# Nanobody mutations against a DjlA N-terminal domain-containing protein

The target was a co-chaperone DjlA N-terminal domain-containing protein from Cytophagales.

Target sequence: MKNKEQGLACFRNIYKIAVADGYLVREEKEMLLETGQRMGVSRTQARDIMNKINHLDFIIPDEYNEQMEHLEYIIRMMMVDHEIHDREYELCYAFAKKIGRNEVILQRIIDKVSKEMSVLY

Starting nanobody, numbered sequentially: QVQLQESGGGLEQPGGSLRLSCATSGVLLGTAHVGWYRQAPGKQRELVATFLGSRKIKYADFVEGRFTISRDNAKNTVYLQMNGLRPEDTAVYYCHAVVLSFSPPSWVQYWGQGTQVTVSS

A model of the two together, with the target as the first chain:
Amino acid sequence: MKNKEQGLACFRNIYKIAVADGYLVREEKEMLLETGQRMGVSRTQARDIMNKINHLDFIIPDEYNEQMEHLEYIIRMMMVDHEIHDREYELCYAFAKKIGRNEVILQRIIDKVSKEMSVLY
Amino acid sequence: QVQLQESGGGLEQPGGSLRLSCATSGVLLGTAHVGWYRQAPGKQRELVATFLGSRKIKYADFVEGRFTISRDNAKNTVYLQMNGLRPEDTAVYYCHAVVLSFSPPSWVQYWGQGTQVTVSS
Repeated sequence: MKNKEQGLACFRNIYKIAVADGYLVREEKEMLLETGQRMGVSRTQARDIMNKINHLDFIIPDEYNEQMEHLEYIIRMMMVDHEIHDREYELCYAFAKKIGRNEVILQRIIDKVSKEMSVLY
Repeated sequence: QVQLQESGGGLEQPGGSLRLSCATSGVLLGTAHVGWYRQAPGKQRELVATFLGSRKIKYADFVEGRFTISRDNAKNTVYLQMNGLRPEDTAVYYCHAVVLSFSPPSWVQYWGQGTQVTVSS
């Protein structure tokens, strides 16, 4: 069972990345609400986060392993369409800096994910 | 739990049409790759068409505008409209998803059971 605080933090960080380069249409928002439910985030909590994103900073987990899992997850979200958009990159970089990592580590994860995706197509 | 279920295959004449359906469960369509691969006898599985996240679509070159991928978010269903069928389109068509796992972060692939498409003269 996922810790409720971890689910909220993860959903918030994911949403912040998802809206970095623009507008989510209604259908995409519904899909994110469903993703949130699987993380233990109620639809009400998710909508509250989505309505207030411009006032929210990243939530940094205390544990190293959680920090790295969140970083990798948001990088994978950034790369879902096989492209790296400037605003999303800036947010992933900001998260990496907040957890004491640097551009080298960020790029290593990007390279890993890119290689994984290239063998799919 | 991710599940993919194909339907809509069958026997068709050259120049004919078929529409394949892939009913999905456990997949957030806007954050995943969901689409179609095919495998003809004695050949390797090859991409036909796929959504890459919420908006981006990739088609294989051999499609040449004959097939169209689409989706119905309310039904969690992805479709492949196949027009101008040719004998070389004869294959088992598989629904394929690439889903972002949360813990640990990774791309996880899922495959349907396949639906046979046969085009004969």

All structures, and all judgments of whether a mutation helped or hurt binding, were computed rather than measured.

## Round 1: A32P

A32P was flagged for a possible large gain in affinity. In the binder's CDR1, Ala32 had only grazed target Val80, whereas proline packed against it. Binder Leu28 gained target Arg38, and binder Leu29 gained target Glu28 and Leu32, although binder His33 lost its hydrogen bonds to target Val80 and Tyr121. Proline restricts the backbone and may have held the loop in a better shape. The variant became the reference.

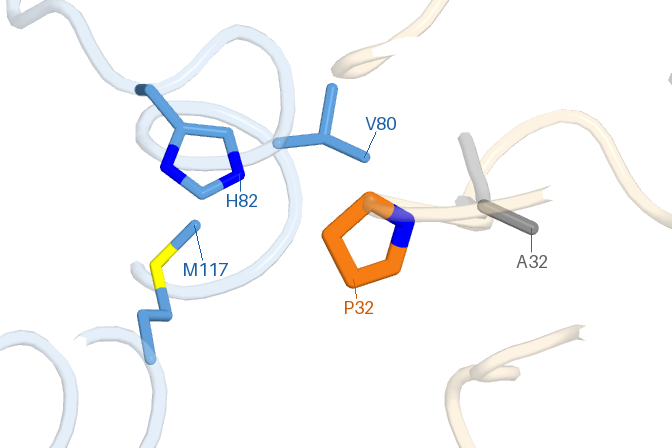
A32P near target Val80, His82 and Met117, with the old side chain gray, the new one orange and target residues blue. Only one of the repeated predictions is pictured each time, with dashes for its possible hydrogen bonds; the description keeps to bonds found in a majority of the models.

## Round 2: V27S/G30T/L52I/L100P

The V27S/G30T/L52I/L100P variant was predicted to bind much less strongly, and no reliable complex emerged. Binder Val27 and Gly30 had been marginal contacts, but Leu52 in CDR2 had rested on target His82, and Leu100 in CDR3 on target Arg76. Reshaping either leucine could have spoiled the fit, though no single mutation could be blamed.

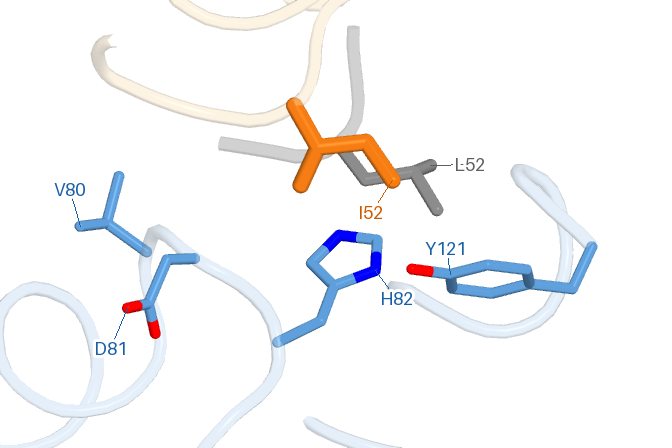
L52I near target Val80, Asp81, His82 and Tyr121.

## Round 3: L29V/H96R/L100I/F102S

Swapping in L29V/H96R/L100I/F102S was expected to leave a far weaker binder, with no dependable placement on the target. Binder Phe102 had nestled among target residues including Ile14, Thr35, Met39 and Tyr73, a largely nonpolar patch that serine could hardly fill. Valine also shortened binder Leu29, which had lain against target Glu28, Met31 and Leu32. Lost hydrophobic packing was a plausible cause.

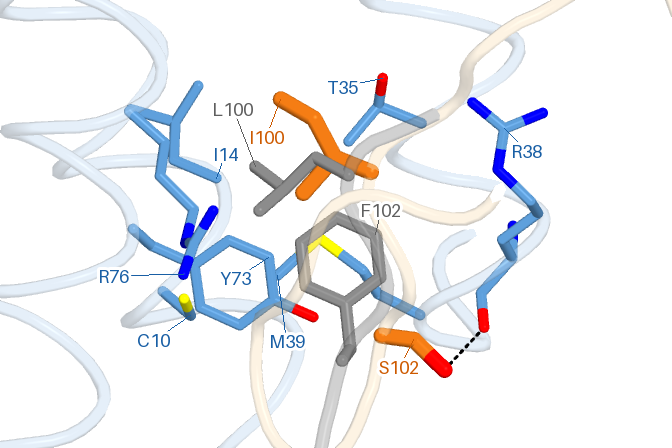
F102S/L100I near target Ile14, Thr35, Met39, Tyr73 and Arg76.

## Round 4: R55N

Computed against the reference, R55N was strongly negative for binding and gave no trustworthy pose. Binder Arg55 in CDR2 had only brushed target Glu28, so direct contacts did not explain the result. Its positive charge may have offered longer-range attraction to that acidic surface.

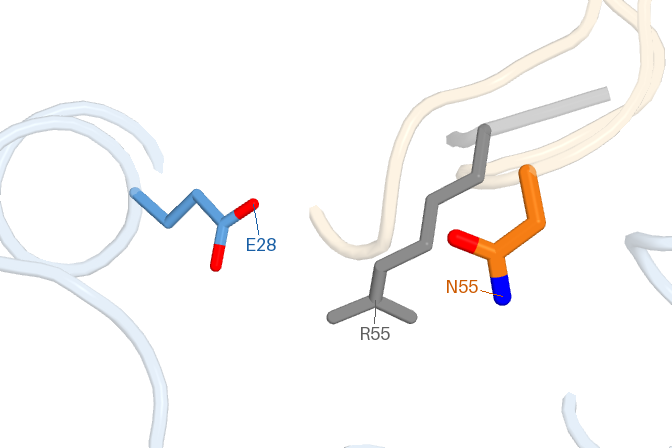
R55N near target Glu28.

## Round 5: P32V

Predicted affinity following P32V turned out lower. Valine still packed against target Val80, and binder His33 recovered its hydrogen bonds to target Val80 and Tyr121. However, binder Leu28 came away from target Glu34, Thr35 and Arg38. Since both alanine and valine trailed proline, its effect on loop shape seemed more important than simply touching Val80. Pro32 stayed.

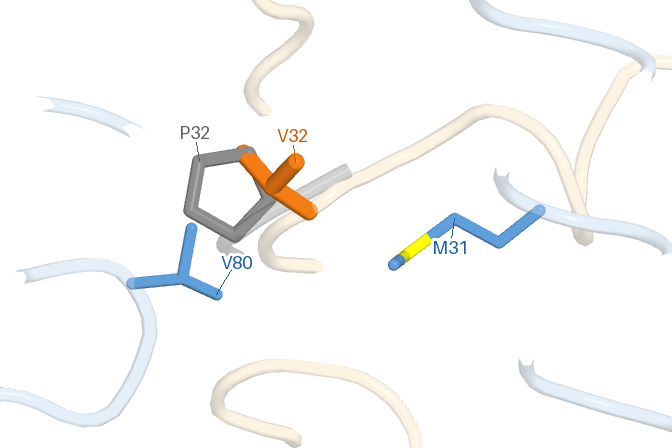
P32V near target Met31 and Val80.

## Round 6: L28F/G30L/V98A/P105L

For L28F/G30L/V98A/P105L, the computation gave much weaker binding and no settled complex. The binder's CDR1 gained bulk at positions 28 and 30, while alanine trimmed Val98, which had covered target Leu120. Binder Pro105 had sat against helical target residues Glu69, Glu72 and Tyr73, where leucine may have fitted poorly. These effects could not be separated.

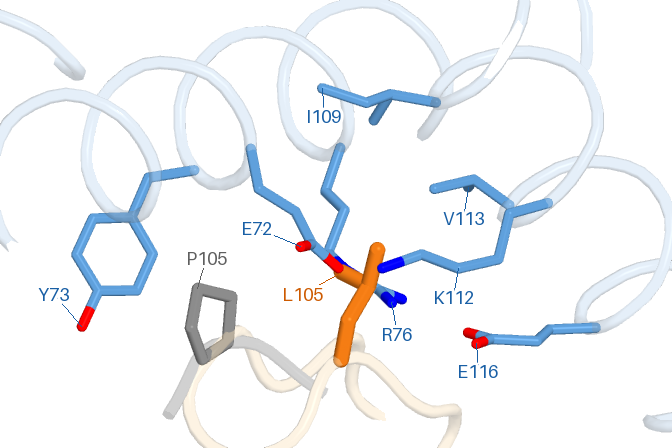
P105L near target Glu72, Tyr73, Arg76 and Val113.

## Round 7: S103A

S103A drew a flag for a possible large affinity loss, and its pose was unresolved. Binder Ser103 in CDR3 had hydrogen-bonded to the backbone of target Met1 and, through its own backbone, to target Tyr73. Alanine removed only the hydroxyl, suggesting that a small polar side chain helped support this stretch of loop.

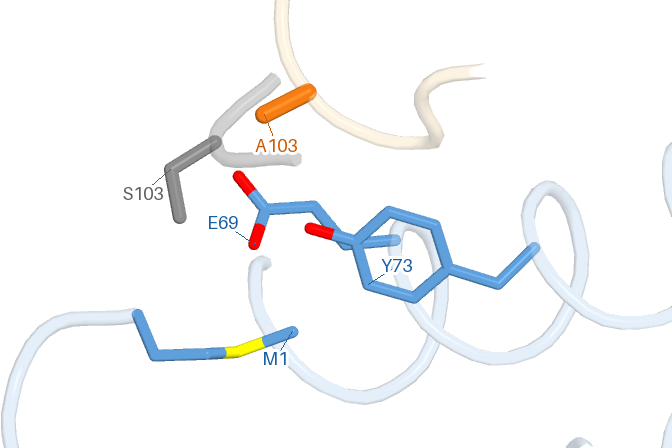
S103A near target Met1, Glu69 and Tyr73.

## Round 8: P32S/G53Q/L100V/F102L

The modelled P32S/G53Q/L100V/F102L variant probably bound far less strongly, and it could not be placed with confidence. The binder gave up the rigid Pro32 and shrank the CDR3 side chains facing target Arg76 and the Ile14/Met39 patch. Glutamine also added bulk at binder Gly53, close to target Val80 and Asp81. Any of these could have contributed.

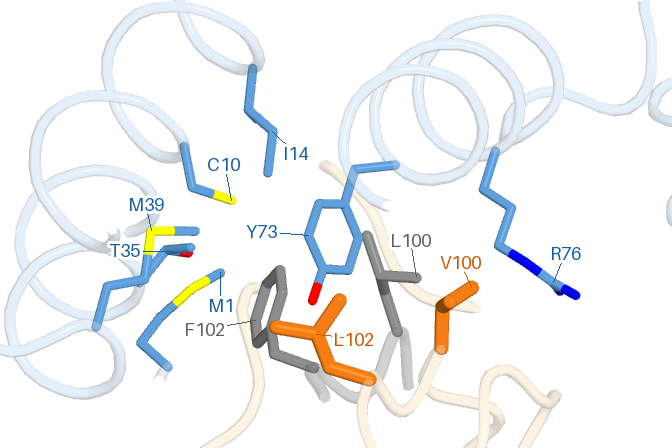
F102L/L100V near target Ile14, Thr35, Met39, Tyr73 and Arg76.

## Round 9: V27F/L28W/K56H/P104R

Introducing V27F/L28W/K56H/P104R was predicted to make a stronger binder. Binder Leu28 had lain along target Glu34, Thr35 and Arg38, while the larger tryptophan reached target Ile14, Thr35 and Met77. Binder Phe102 let go of target Cys10 and Ile14, so Trp28 appeared to take over part of that hydrophobic patch.

Binder His56 replaced lysine's salt bridge to target Glu83 with a hydrogen bond. Binder Arg104 formed a backbone hydrogen bond to target Tyr73, which proline had scarcely touched, and binder Phe27 remained peripheral. The mutations shared the credit and all entered the reference.

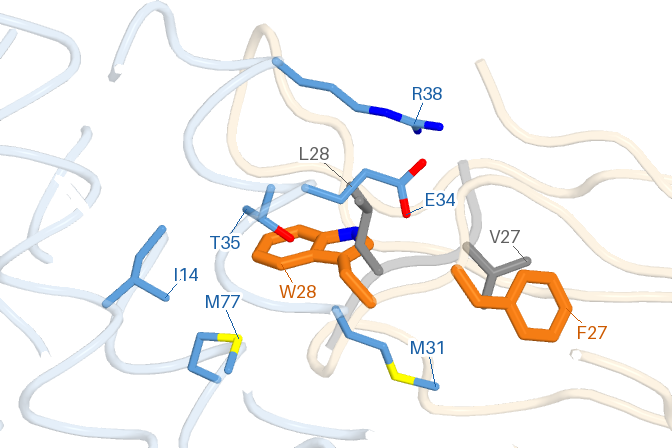
L28W/V27F near target Ile14, Met31, Glu34, Thr35 and Met77.

## Round 10: F27R/F102Y/R104M/P105W

Set against the reference, F27R/F102Y/R104M/P105W was computed to be negative for binding. The pose shifted. Binder Arg27 formed salt bridges with target Glu27 and Glu34, and binder Tyr102 hydrogen-bonded to Glu34, but binder Met104 held no stable contact. Binder Trp105 settled on target Ile14 and Thr35, both of which binder Trp28 lost. The tryptophans seemed to compete for one patch, and the new polar contacts apparently did not compensate.

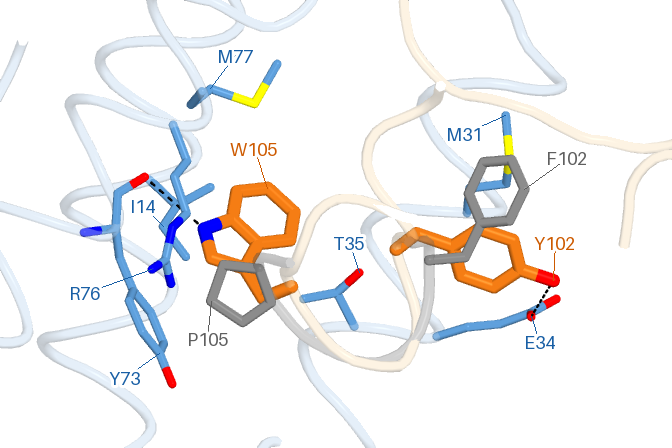
P105W/F102Y near target Ile14, Glu34, Thr35, Tyr73 and Met77.

## Round 11: V99I/S101G/S103T/P105A

After V99I/S101G/S103T/P105A, predicted affinity came out higher. All these mutations lay in the binder's CDR3. Ala105 kept proline's backbone hydrogen bond to target Arg76 and added one to target Glu69, plausibly because alanine has the backbone NH that proline lacks. Binder Gly101 preserved a backbone bond to target Tyr73, and Thr103 made one where serine had by then been only loosely in touch. Threonine retained a hydroxyl but showed no bond to target Met1, so that earlier contact seemed dispensable.

Binder position 99 had no steady contact before or after, while framework Tyr37 gained a hydrogen bond to the backbone of target Leu120. The whole set was carried forward.

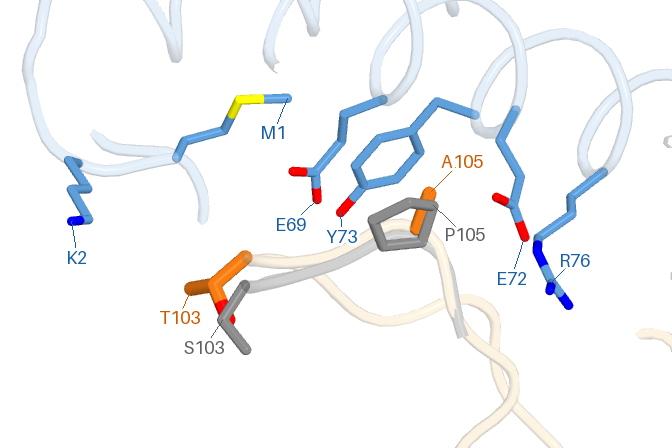
P105A/S103T near target Glu69, Glu72, Tyr73 and Arg76.

## Round 12: W28Y/S54R/K58D/H96Y

The prediction for W28Y/S54R/K58D/H96Y was much weaker binding, without a credible pose. Tyrosine offered a smaller, more polar ring where binder Trp28 had met target Ile14, Thr35 and Met39. Arginine replaced binder Ser54, a compact hydrogen-bond partner of target Asp81. Aspartate reversed the charge of binder Lys58, which had leaned on target Tyr121. Damage in both CDR1 and CDR2 was therefore possible.

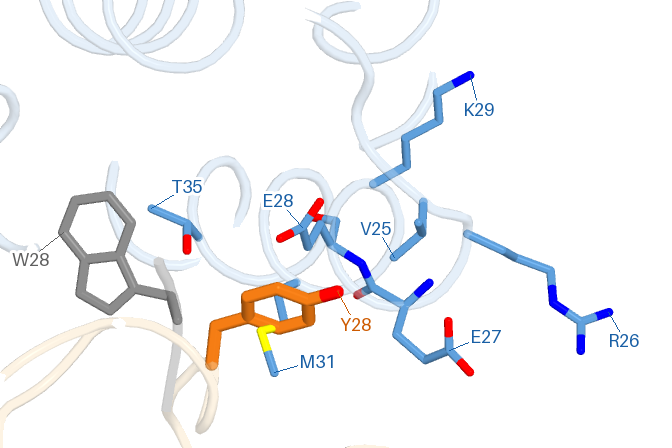
W28Y near target Glu27, Glu28, Met31 and Thr35.

## Round 13: W28N/P32Q/K58F/L100Y

W28N/P32Q/K58F/L100Y was flagged for a possible steep drop in affinity, with no convincing complex. Asparagine could not match binder Trp28's nonpolar surface, and glutamine removed binder Pro32, which had packed on target Val80 and bonded through its backbone to His82. Aromatic rings at binder positions 58 and 100 may also have crowded target Tyr121 and Tyr73, respectively.

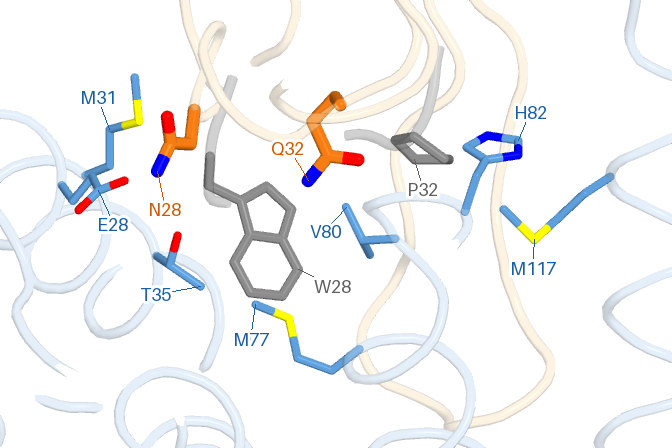
W28N/P32Q near target Met31, Thr35, Met77, Val80 and His82.

## Round 14: L29V/T31L/P32T/F102Q

By computation, the L29V/T31L/P32T/F102Q variant probably bound much more weakly, and its position was uncertain. The binder again lost Pro32 and shortened Leu29, which had reached target Leu24, Glu28 and Leu32. Polar glutamine replaced the binder's Phe102 ring against target Thr35 and Arg38. Poorer packing and a looser CDR1 were both plausible explanations.

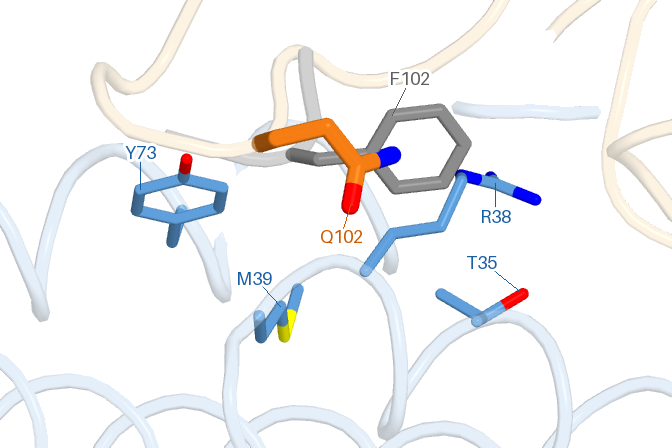
F102Q near target Thr35, Arg38, Met39 and Tyr73.

## Round 15: L52K/K58H/A105V/Q109R

Swapping in L52K/K58H/A105V/Q109R was predicted to leave a far weaker binder. Binder Lys52 added a hydrogen bond to target Tyr121, and binder Arg109 bonded to the backbone of target Val119 and Leu120. However, binder His58 lost lysine's hold on Tyr121, and binder Val105 packed against the target helix without alanine's backbone bonds to Glu69 and Arg76. Binder Thr103, Tyr37 and Trp28 also lost contacts with target Tyr73, Leu120 and Ile14, respectively. The branched valine may have disturbed the close fit of CDR3, although it was not tested alone.

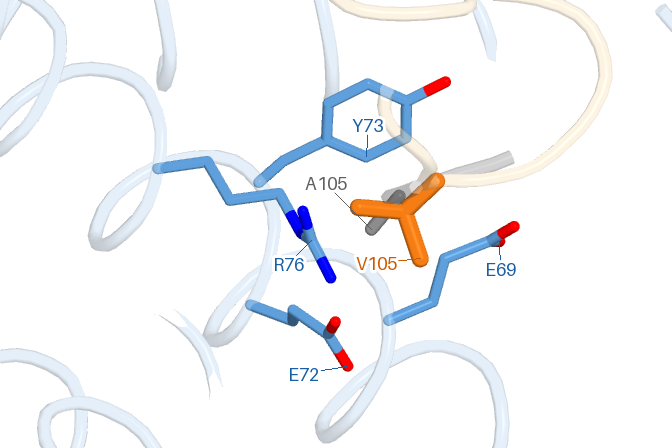
A105V near target Glu69, Glu72, Tyr73 and Arg76.

## What this target wants from a binder

The best design came from round 11 and carried V27F/L28W/A32P/K56H/V99I/S101G/S103T/P104R/P105A. It had a confidently modelled interface and was predicted to bind far better than the starting nanobody.

Final sequence: QVQLQESGGGLEQPGGSLRLSCATSGFWLGTPHVGWYRQAPGKQRELVATFLGSRHIKYADFVEGRFTISRDNAKNTVYLQMNGLRPEDTAVYYCHAVILGFTRASWVQYWGQGTQVTVSS

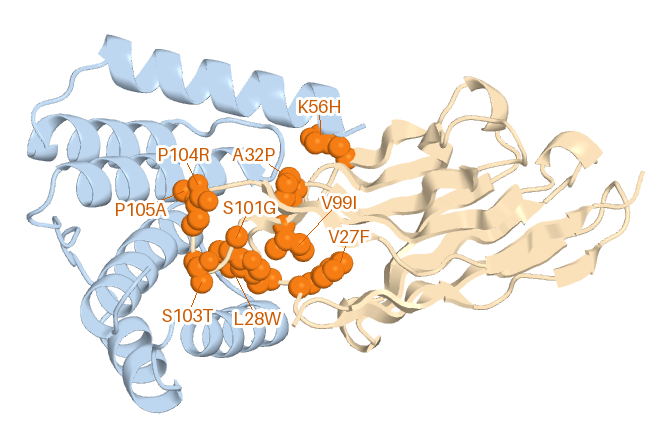
The final complex, with the target pale blue, the binder pale orange and side chains that differ from the start as orange spheres.

In CDR1, the predictions favored a large hydrophobic ring at binder position 28 for target Ile14, Thr35 and Met39, leucine at 29 against target Leu24 and Leu32, and proline at 32 beside target Val80. Only the proline's benefit was isolated.

In CDR2, they favored compact polar residues, Ser54 and His56, facing target Asp81 and Glu83, with Arg55 retained. Binder His33, Leu52 and Lys58 covered the target's His82/Tyr121 surface.

In CDR3, they favored backbone hydrogen bonds from binder positions 101–105 to target Tyr73, Glu69 and Arg76, with a hydroxyl at 103 and a small residue at 105. Binder Leu100 and Phe102 supplied packing alongside, while Val98, Trp107 and Gln109 surrounded target Leu120.

The predictions disfavored replacing binder Pro32, Arg55 or the hydroxyl at 103. On the weaker evidence of combined mutations, they also disfavored shrinking Trp28 or Leu29, altering Leu100 or Phe102, and adding bulk at 105. New salt bridges and hydrogen bonds did not rescue variants that lost established packing and backbone contacts.